# Recognition of an NAD(P)-dependent oxidoreductase by a minibinder

Target, an NAD(P)-dependent oxidoreductase from Streptosporangiales: MAEAGVRRIVAVSAATVTVAGDGPGTRFLVKPLLRRVLRHPRADSIAMERHLESTDLDWTVLRPPMLTNGPRTGRYRTARGENVRGGLSVSRADLADAALRVLTEDYGHHDAVGVAR

Starting minibinder, 64 residues: QIDYSKGDYSLIIFAQQGNYVLPGYEDYPYLIFVYDKNYLKEPLEIIKIKTFEEFKKELDKIIN

Computed backbone of the complex, before any changes:
Amino acid sequence: MAEAGVRRIVAVSAATVTVAGDGPGTRFLVKPLLRRVLRHPRADSIAMERHLESTDLDWTVLRPPMLTNGPRTGRYRTARGENVRGGLSVSRADLADAALRVLTEDYGHHDAVGVAR
Amino acid sequence: QIDYSKGDYSLIIFAQQGNYVLPGYEDYPYLIFVYDKNYLKEPLEIIKIKTFEEFKKELDKIIN
């Protein structure tokens, strides 16, 4: 066990990596179109997630939908193992808040967590 | 350069930097923010990365 050094990782991926938690319209209509348009960013996210999963590090993956330039509100939803149902966006400031909250509240160990307003 | 074998650190990693977030980072598909575990108000280091292969190398330097 690594007791010193890098012990905790939060990685920001994307909701397009999975359909888990999506409602039917998102899963079967919207998401396929977004995956086609965003295939390169999605591939980068998948590669990063796969690499982290191959390590023994204590990682959590956050999967936000579309990012906006809205304020830090502290008001957003999370969903373990799946995307937030009906979650279409989250501000970049709230995404940063969510990442720091994973570190301070110490949750989501070896799990993917959807994050959306 | 931070000696990652000494002290406790947390990382926040960003992928898909198309519209991700911080001004001045739009050209870097991967970012690694390195934090002291006990001080999360600002990062100790921000590593800007253009390719997945570079990301693997930089992460490996930190964790090994």

The site centred on a target strand, R8 to V12, with which the binder's first strand paired through backbone hydrogen bonds. Target helices flanked the pairing, presenting A99, L100 and L103 on one side and A47, M48 and H51 on the other. All structures and outcomes here were computed predictions, untested by experiment.

Each round made one mutation in the incumbent, the best binder design up to that point.

## 1. Y30K

Binder Y30, in the second strand, grazed target D44 and M48. The predicted binding verdict on Y30K was steady, and the incumbent stayed.

Lysine formed a salt bridge with target D44 and lay against M48, while binder A15 lost its backbone hydrogen bond to target V12. Gains and losses may have cancelled.

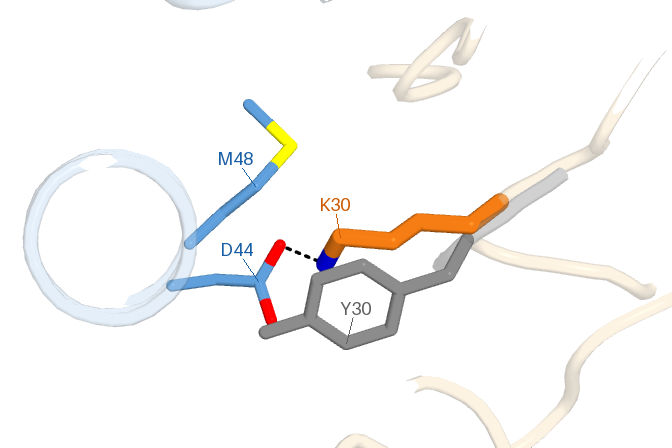
Y30K beside target D44 and M48, with the old side chain gray, the new one orange and target residues blue. Each close-up shows one of several predicted models, with close polar atoms joined by dashes; the description keeps to bonds found in a majority of the models.

## 2. L11A

Binder L11, in the first strand, packed against target V6 and I9 and paired with the backbone of R8 and V10. When assessed, L11A was predicted to outperform the incumbent, and it was carried forward.

Alanine kept the backbone bonds but gave up the packing. Among other shifts, binder Y4 gained contacts with target G5 and V6. A smaller, still nonpolar side chain may have let the neighbouring loop settle closer.

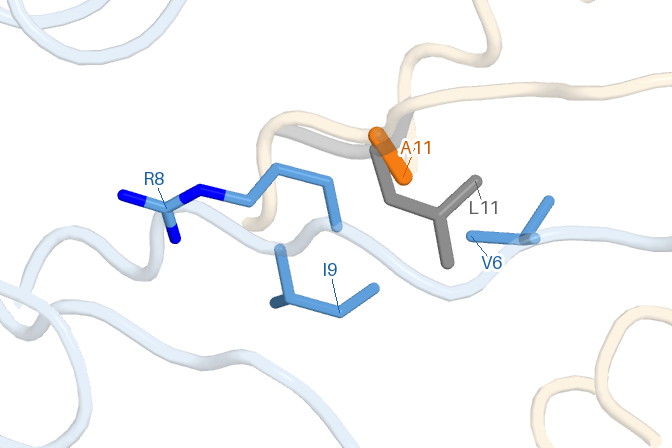
L11A with target V6, R8 and I9.

## 3. Y4K

Binder Y4, in the N-terminal loop, now shared a backbone hydrogen bond with target G5 and rested on V6. The Y4K variant looked like a worse binder than the incumbent in the prediction and was dropped.

Lysine met target E3 and A4 instead, and binder G7 lost its bond to target G5. The aromatic ring had probably helped hold this loop in register.

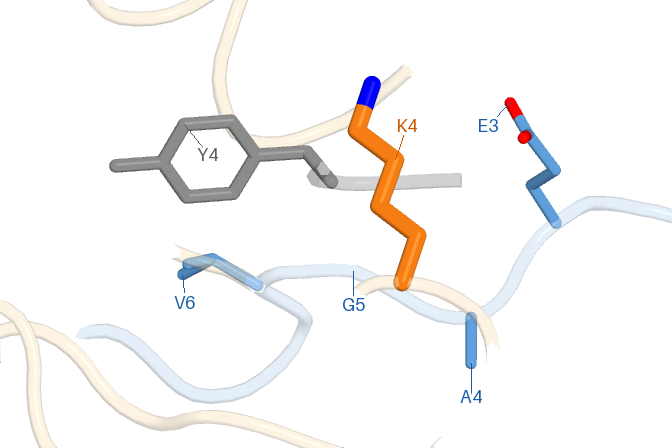
Y4K with target E3, A4, G5 and V6.

## 4. I13Q

Binder I13, in the first strand, touched target I9, A11 and M48 and paired with the backbone of V10 and V12. With I13Q, predicted binding worsened, and isoleucine stayed.

Glutamine preserved the pairing but lost target I9 and M48. Its polar amide likely suited this hydrophobic patch poorly.

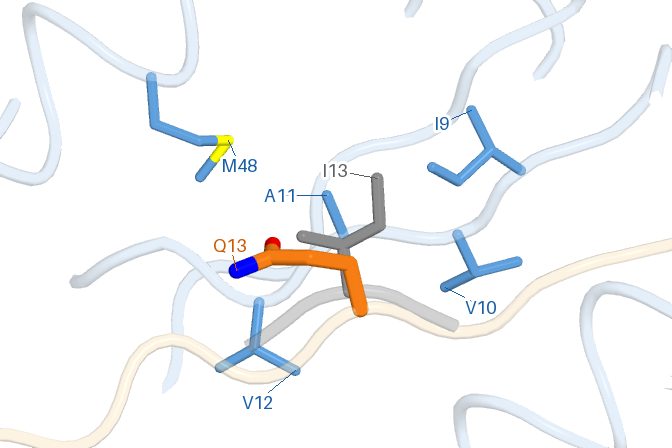
I13Q with target I9, V10, A11, V12 and M48.

## 5. A11D

Binder A11 held target R8 and V10 through its backbone. On assessment, A11D was predicted to underperform the incumbent by a wide margin and was rejected.

No reliable bound arrangement emerged, so new contacts could not be read. Burying a strongly hydrated carboxylate near target V6 and I9 would plausibly have been costly.

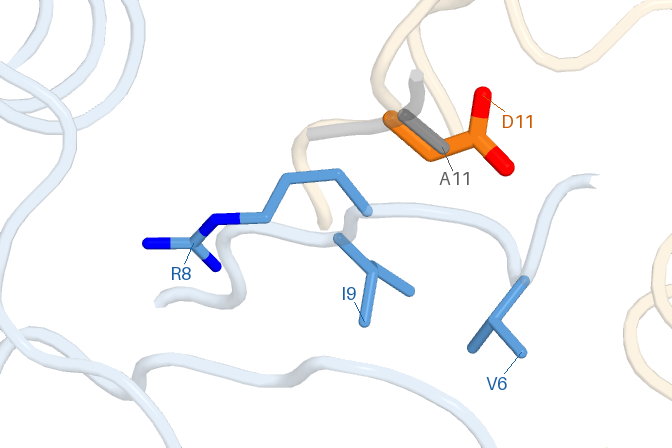
A11D with target V6, R8 and I9.

## 6. G7P

Binder G7, in the loop before the first strand, made a backbone hydrogen bond with target G5. The modelled G7P variant looked like a weaker binder than the incumbent and was set aside.

Proline, which has no amide hydrogen, lost that bond and only brushed target E3 and G5. The loop may have needed glycine's conformational freedom.

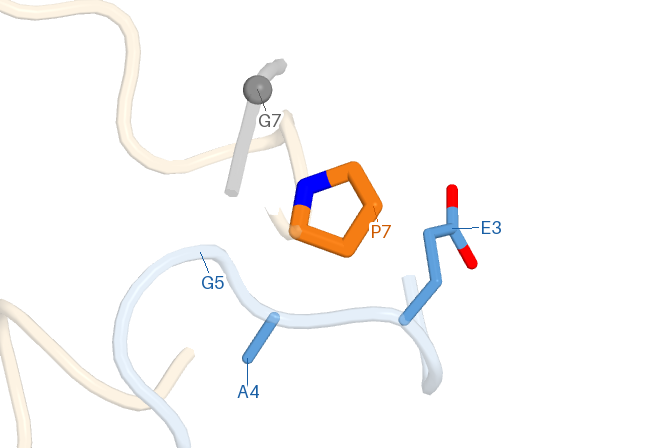
G7P with target E3, A4 and G5, the old binder laid onto the new pose.

## 7. G7M

G7M put a flexible side chain on the same binder glycine, the partner of target G5. The computed verdict was that binding worsened, and glycine remained.

Methionine also lost the bond and scarcely reached target E3 and G5, suggesting that the difficulty went beyond proline's ring.

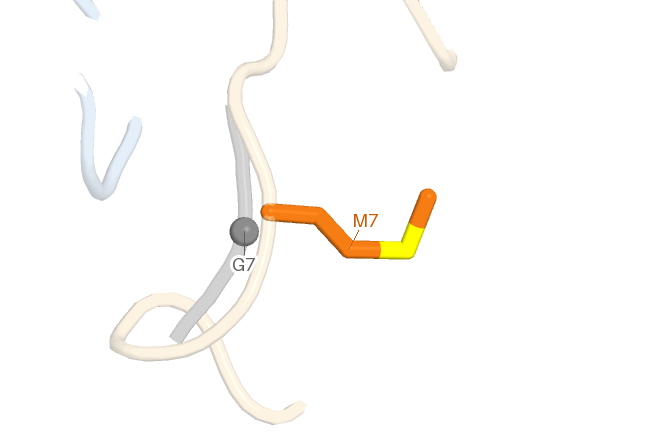
G7M, with no target residue near enough to be drawn.

## 8. L22F

Binder L22, in the loop after the first strand, lightly touched target R92. Once assessed, L22F was expected to perform like the incumbent and was not adopted.

Phenylalanine found no lasting target contact, so there was apparently little to gain or lose.

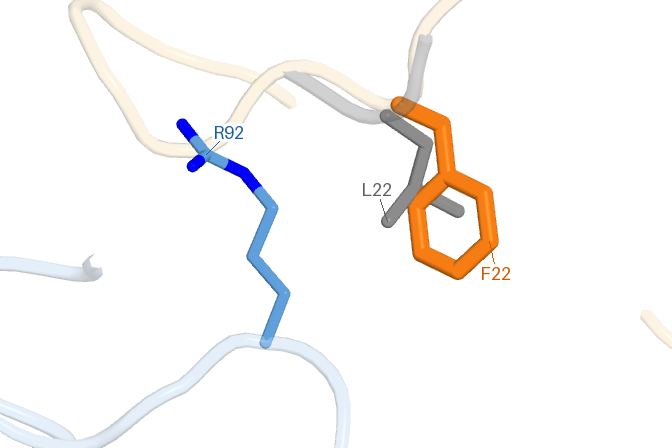
L22F with target R92.

## 9. A11S

A11S added a hydroxyl to binder A11, whose backbone paired with target R8 and V10. In the prediction, the variant looked like a far worse binder than the incumbent and was discarded.

The binder could not be placed with confidence. Since serine is small and uncharged, polarity seemed a likelier cause than bulk or charge alone.

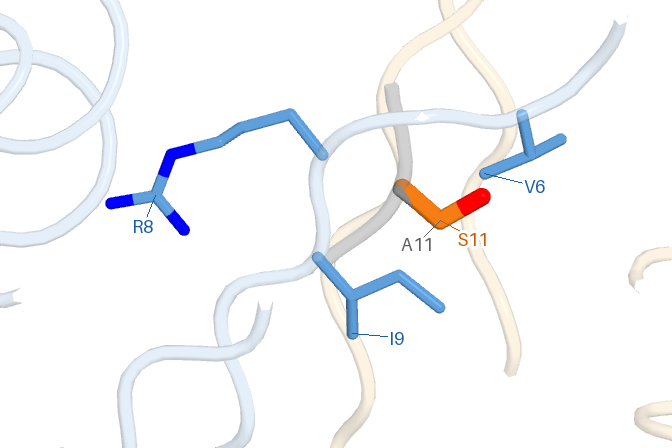
A11S with target V6, R8 and I9.

## 10. Q17S

Binder Q17, a loop residue, leaned on target P41 and hydrogen-bonded to S45. Predicted binding held steady with Q17S, leaving the incumbent in place.

Serine kept the contact with target P41 but not the bond to S45, which perhaps offered little advantage over bonding to water.

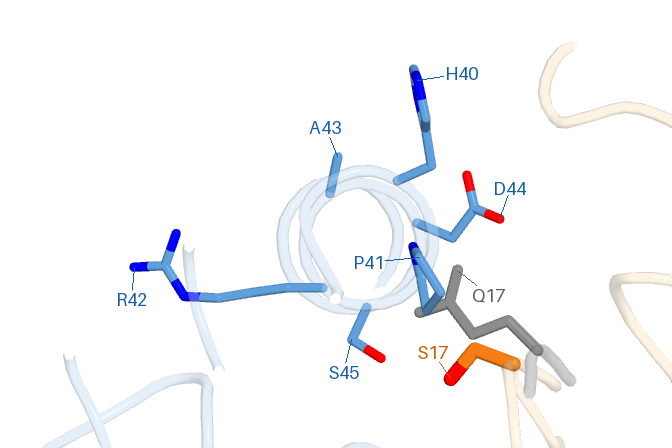
Q17S with target H40 through S45.

## 11. G7R

G7R introduced a long, charged side chain where binder G7 bonded to target G5. The assessment predicted that it would underperform the incumbent, which was retained.

Arginine kept the backbone bond, so the contacts did not explain the decline. Together with proline and methionine, it pointed to a backbone shape most easily adopted by glycine.

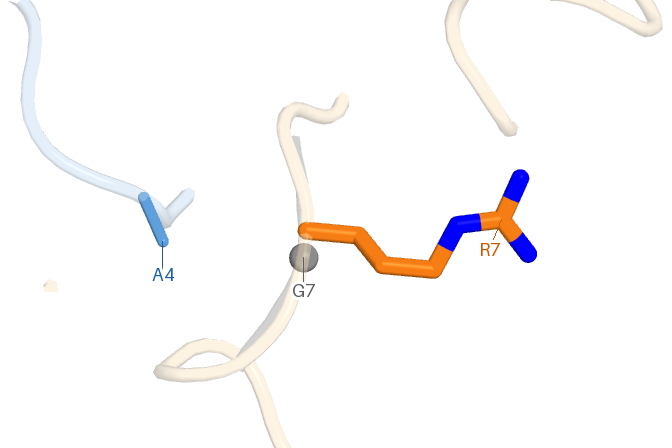
G7R with target A4.

## 12. Y30N

In the incumbent, binder Y30 hydrogen-bonded to the backbone of target D44. As modelled, the Y30N variant looked like a much poorer binder and was rejected.

Asparagine made no persistent target contact, and binder F52 came off target H51. Reach may have mattered, since both tyrosine and lysine had been long enough to engage target D44.

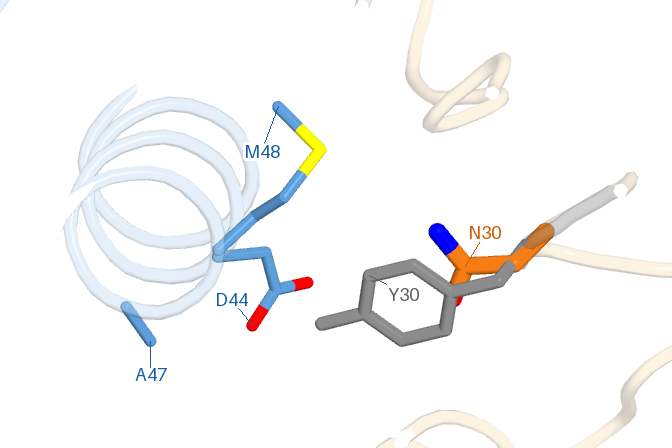
Y30N with target D44, A47 and M48.

## 13. L22W

L22W enlarged binder L22, which only skimmed target R92. The predicted verdict was about the same binding, and leucine stayed.

Tryptophan packed against target R92, but binder Q17 lost its hydrogen bond to target S45. The added contact was presumably either worth little or offset.

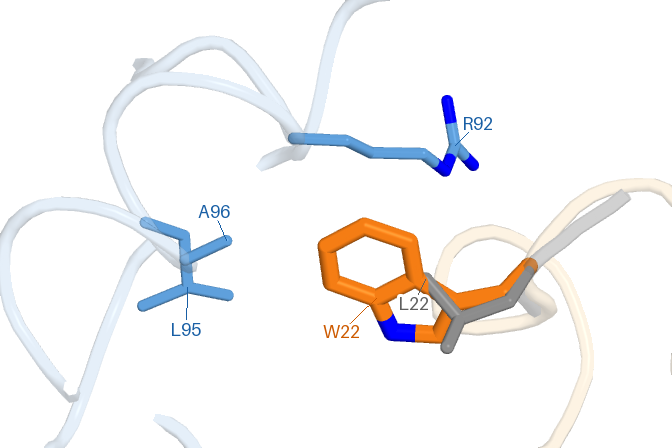
L22W with target R92, L95 and A96.

## 14. P23Q

Binder P23, next along the loop, also made glancing contact with target R92. When assessed, P23Q was predicted to perform like the incumbent and was not kept.

Glutamine had no stable target partner. Binder Y20 traded hydrogen bonds with target P64 and P65 for one with R92, suggesting that the loop could rearrange at little cost.

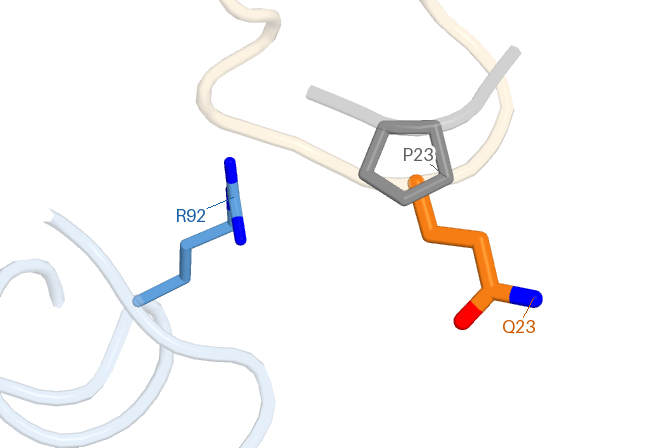
P23Q with target R92.

## 15. K6Q

Binder K6, in the N-terminal loop, just reached target A4. The computed K6Q variant looked like neither a better nor a worse binder, so the incumbent stood.

Glutamine did not consistently touch the target, and the positive charge appeared dispensable.

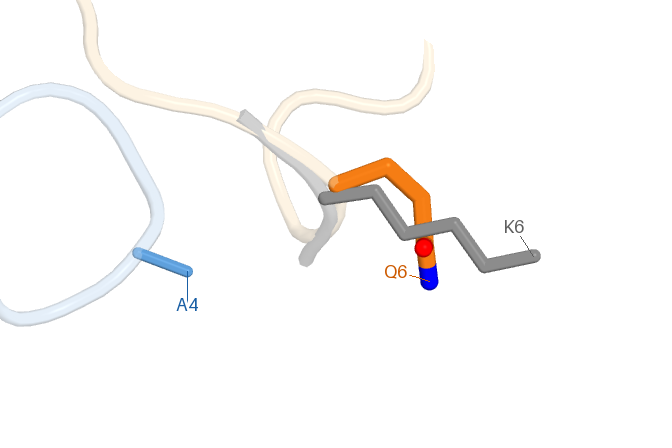
K6Q with target A4.

## 16. I13P

Binder I13 combined packing against target I9, A11 and M48 with backbone bonds to V10 and V12. With I13P, predicted binding worsened sharply, and the mutation was dropped.

Proline lost the bond to target V10 and the contact with M48, while binder I12 parted from target L100. Without an amide hydrogen, proline probably interrupted the strand pairing as well as thinning the packing.

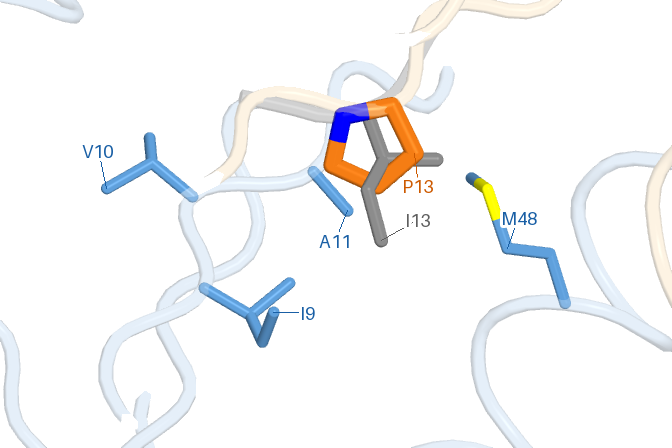
I13P with target I9, V10, A11 and M48.

## 17. A11E

A11E placed a longer acid at binder A11, the backbone partner of target R8 and V10. On assessment, it was predicted to fall far below the incumbent and was discarded.

No trustworthy complex was obtained. As with aspartate and serine, a polar group seemed incompatible with the nonpolar surroundings.

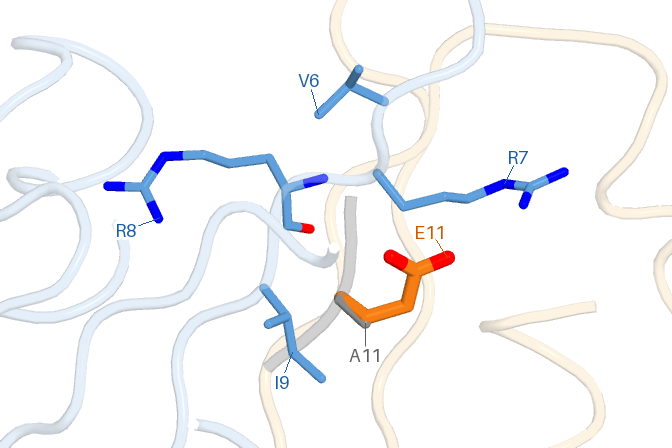
A11E with target V6, R7, R8 and I9.

## 18. Y20N

Binder Y20, in the loop after the first strand, lay against target A14, P64, P65 and L67 and hydrogen-bonded to the backbone of P64 and P65. In the prediction, the Y20N variant looked like a far better binder than the incumbent and replaced it.

Asparagine bonded to the backbone of target P65 and L67 and still touched L67. Binder F14 gained packing with target L95, and the backbones of binder Q16 and G18 bonded to target A43 and R42, respectively. The compact amide, both donor and acceptor, likely matched the exposed target backbone and let the whole loop seat more closely.

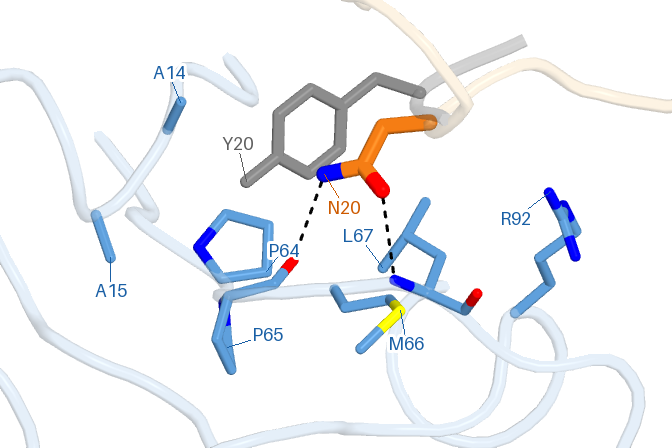
Y20N with target A14, A15, P64, P65, M66, L67 and R92.

## The final design and the target's preferences

The best design carried L11A and Y20N. It was predicted to bind far better than the starting design, with a confidently modelled interface.

Final minibinder: QIDYSKGDYSAIIFAQQGNNVLPGYEDYPYLIFVYDKNYLKEPLEIIKIKTFEEFKKELDKIIN

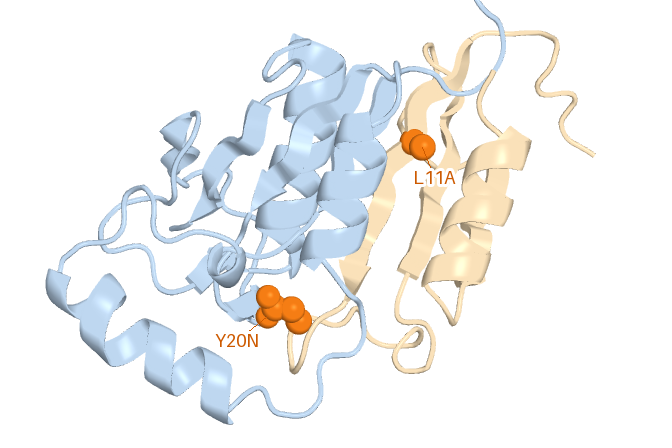
The final complex, with the target pale blue, the binder pale orange and the side chains changed by L11A and Y20N as orange spheres.

The predictions favored an unbroken binder strand, Y9 to A15, paired along target G5 to V12. Binder position 11 did best with alanine, small and nonpolar, and position 13 with hydrophobic isoleucine. Binder I12 covered target A99, L100 and L103, while binder F52 and F55 covered target A47, M48 and H51, although no mutation tested these residues.

Around that strand, the predictions favored a binder with tyrosine at 4, glycine at 7, a short amide at 20 to engage the target backbone, and a side chain at 30 long enough to reach target D44. Binder positions 6, 17, 22 and 23 were largely indifferent to the changes tried. The substitutions to avoid, by these predictions, were polar or acidic residues at 11, proline or glutamine at 13, asparagine at 30, lysine at 4 and replacements for glycine at 7.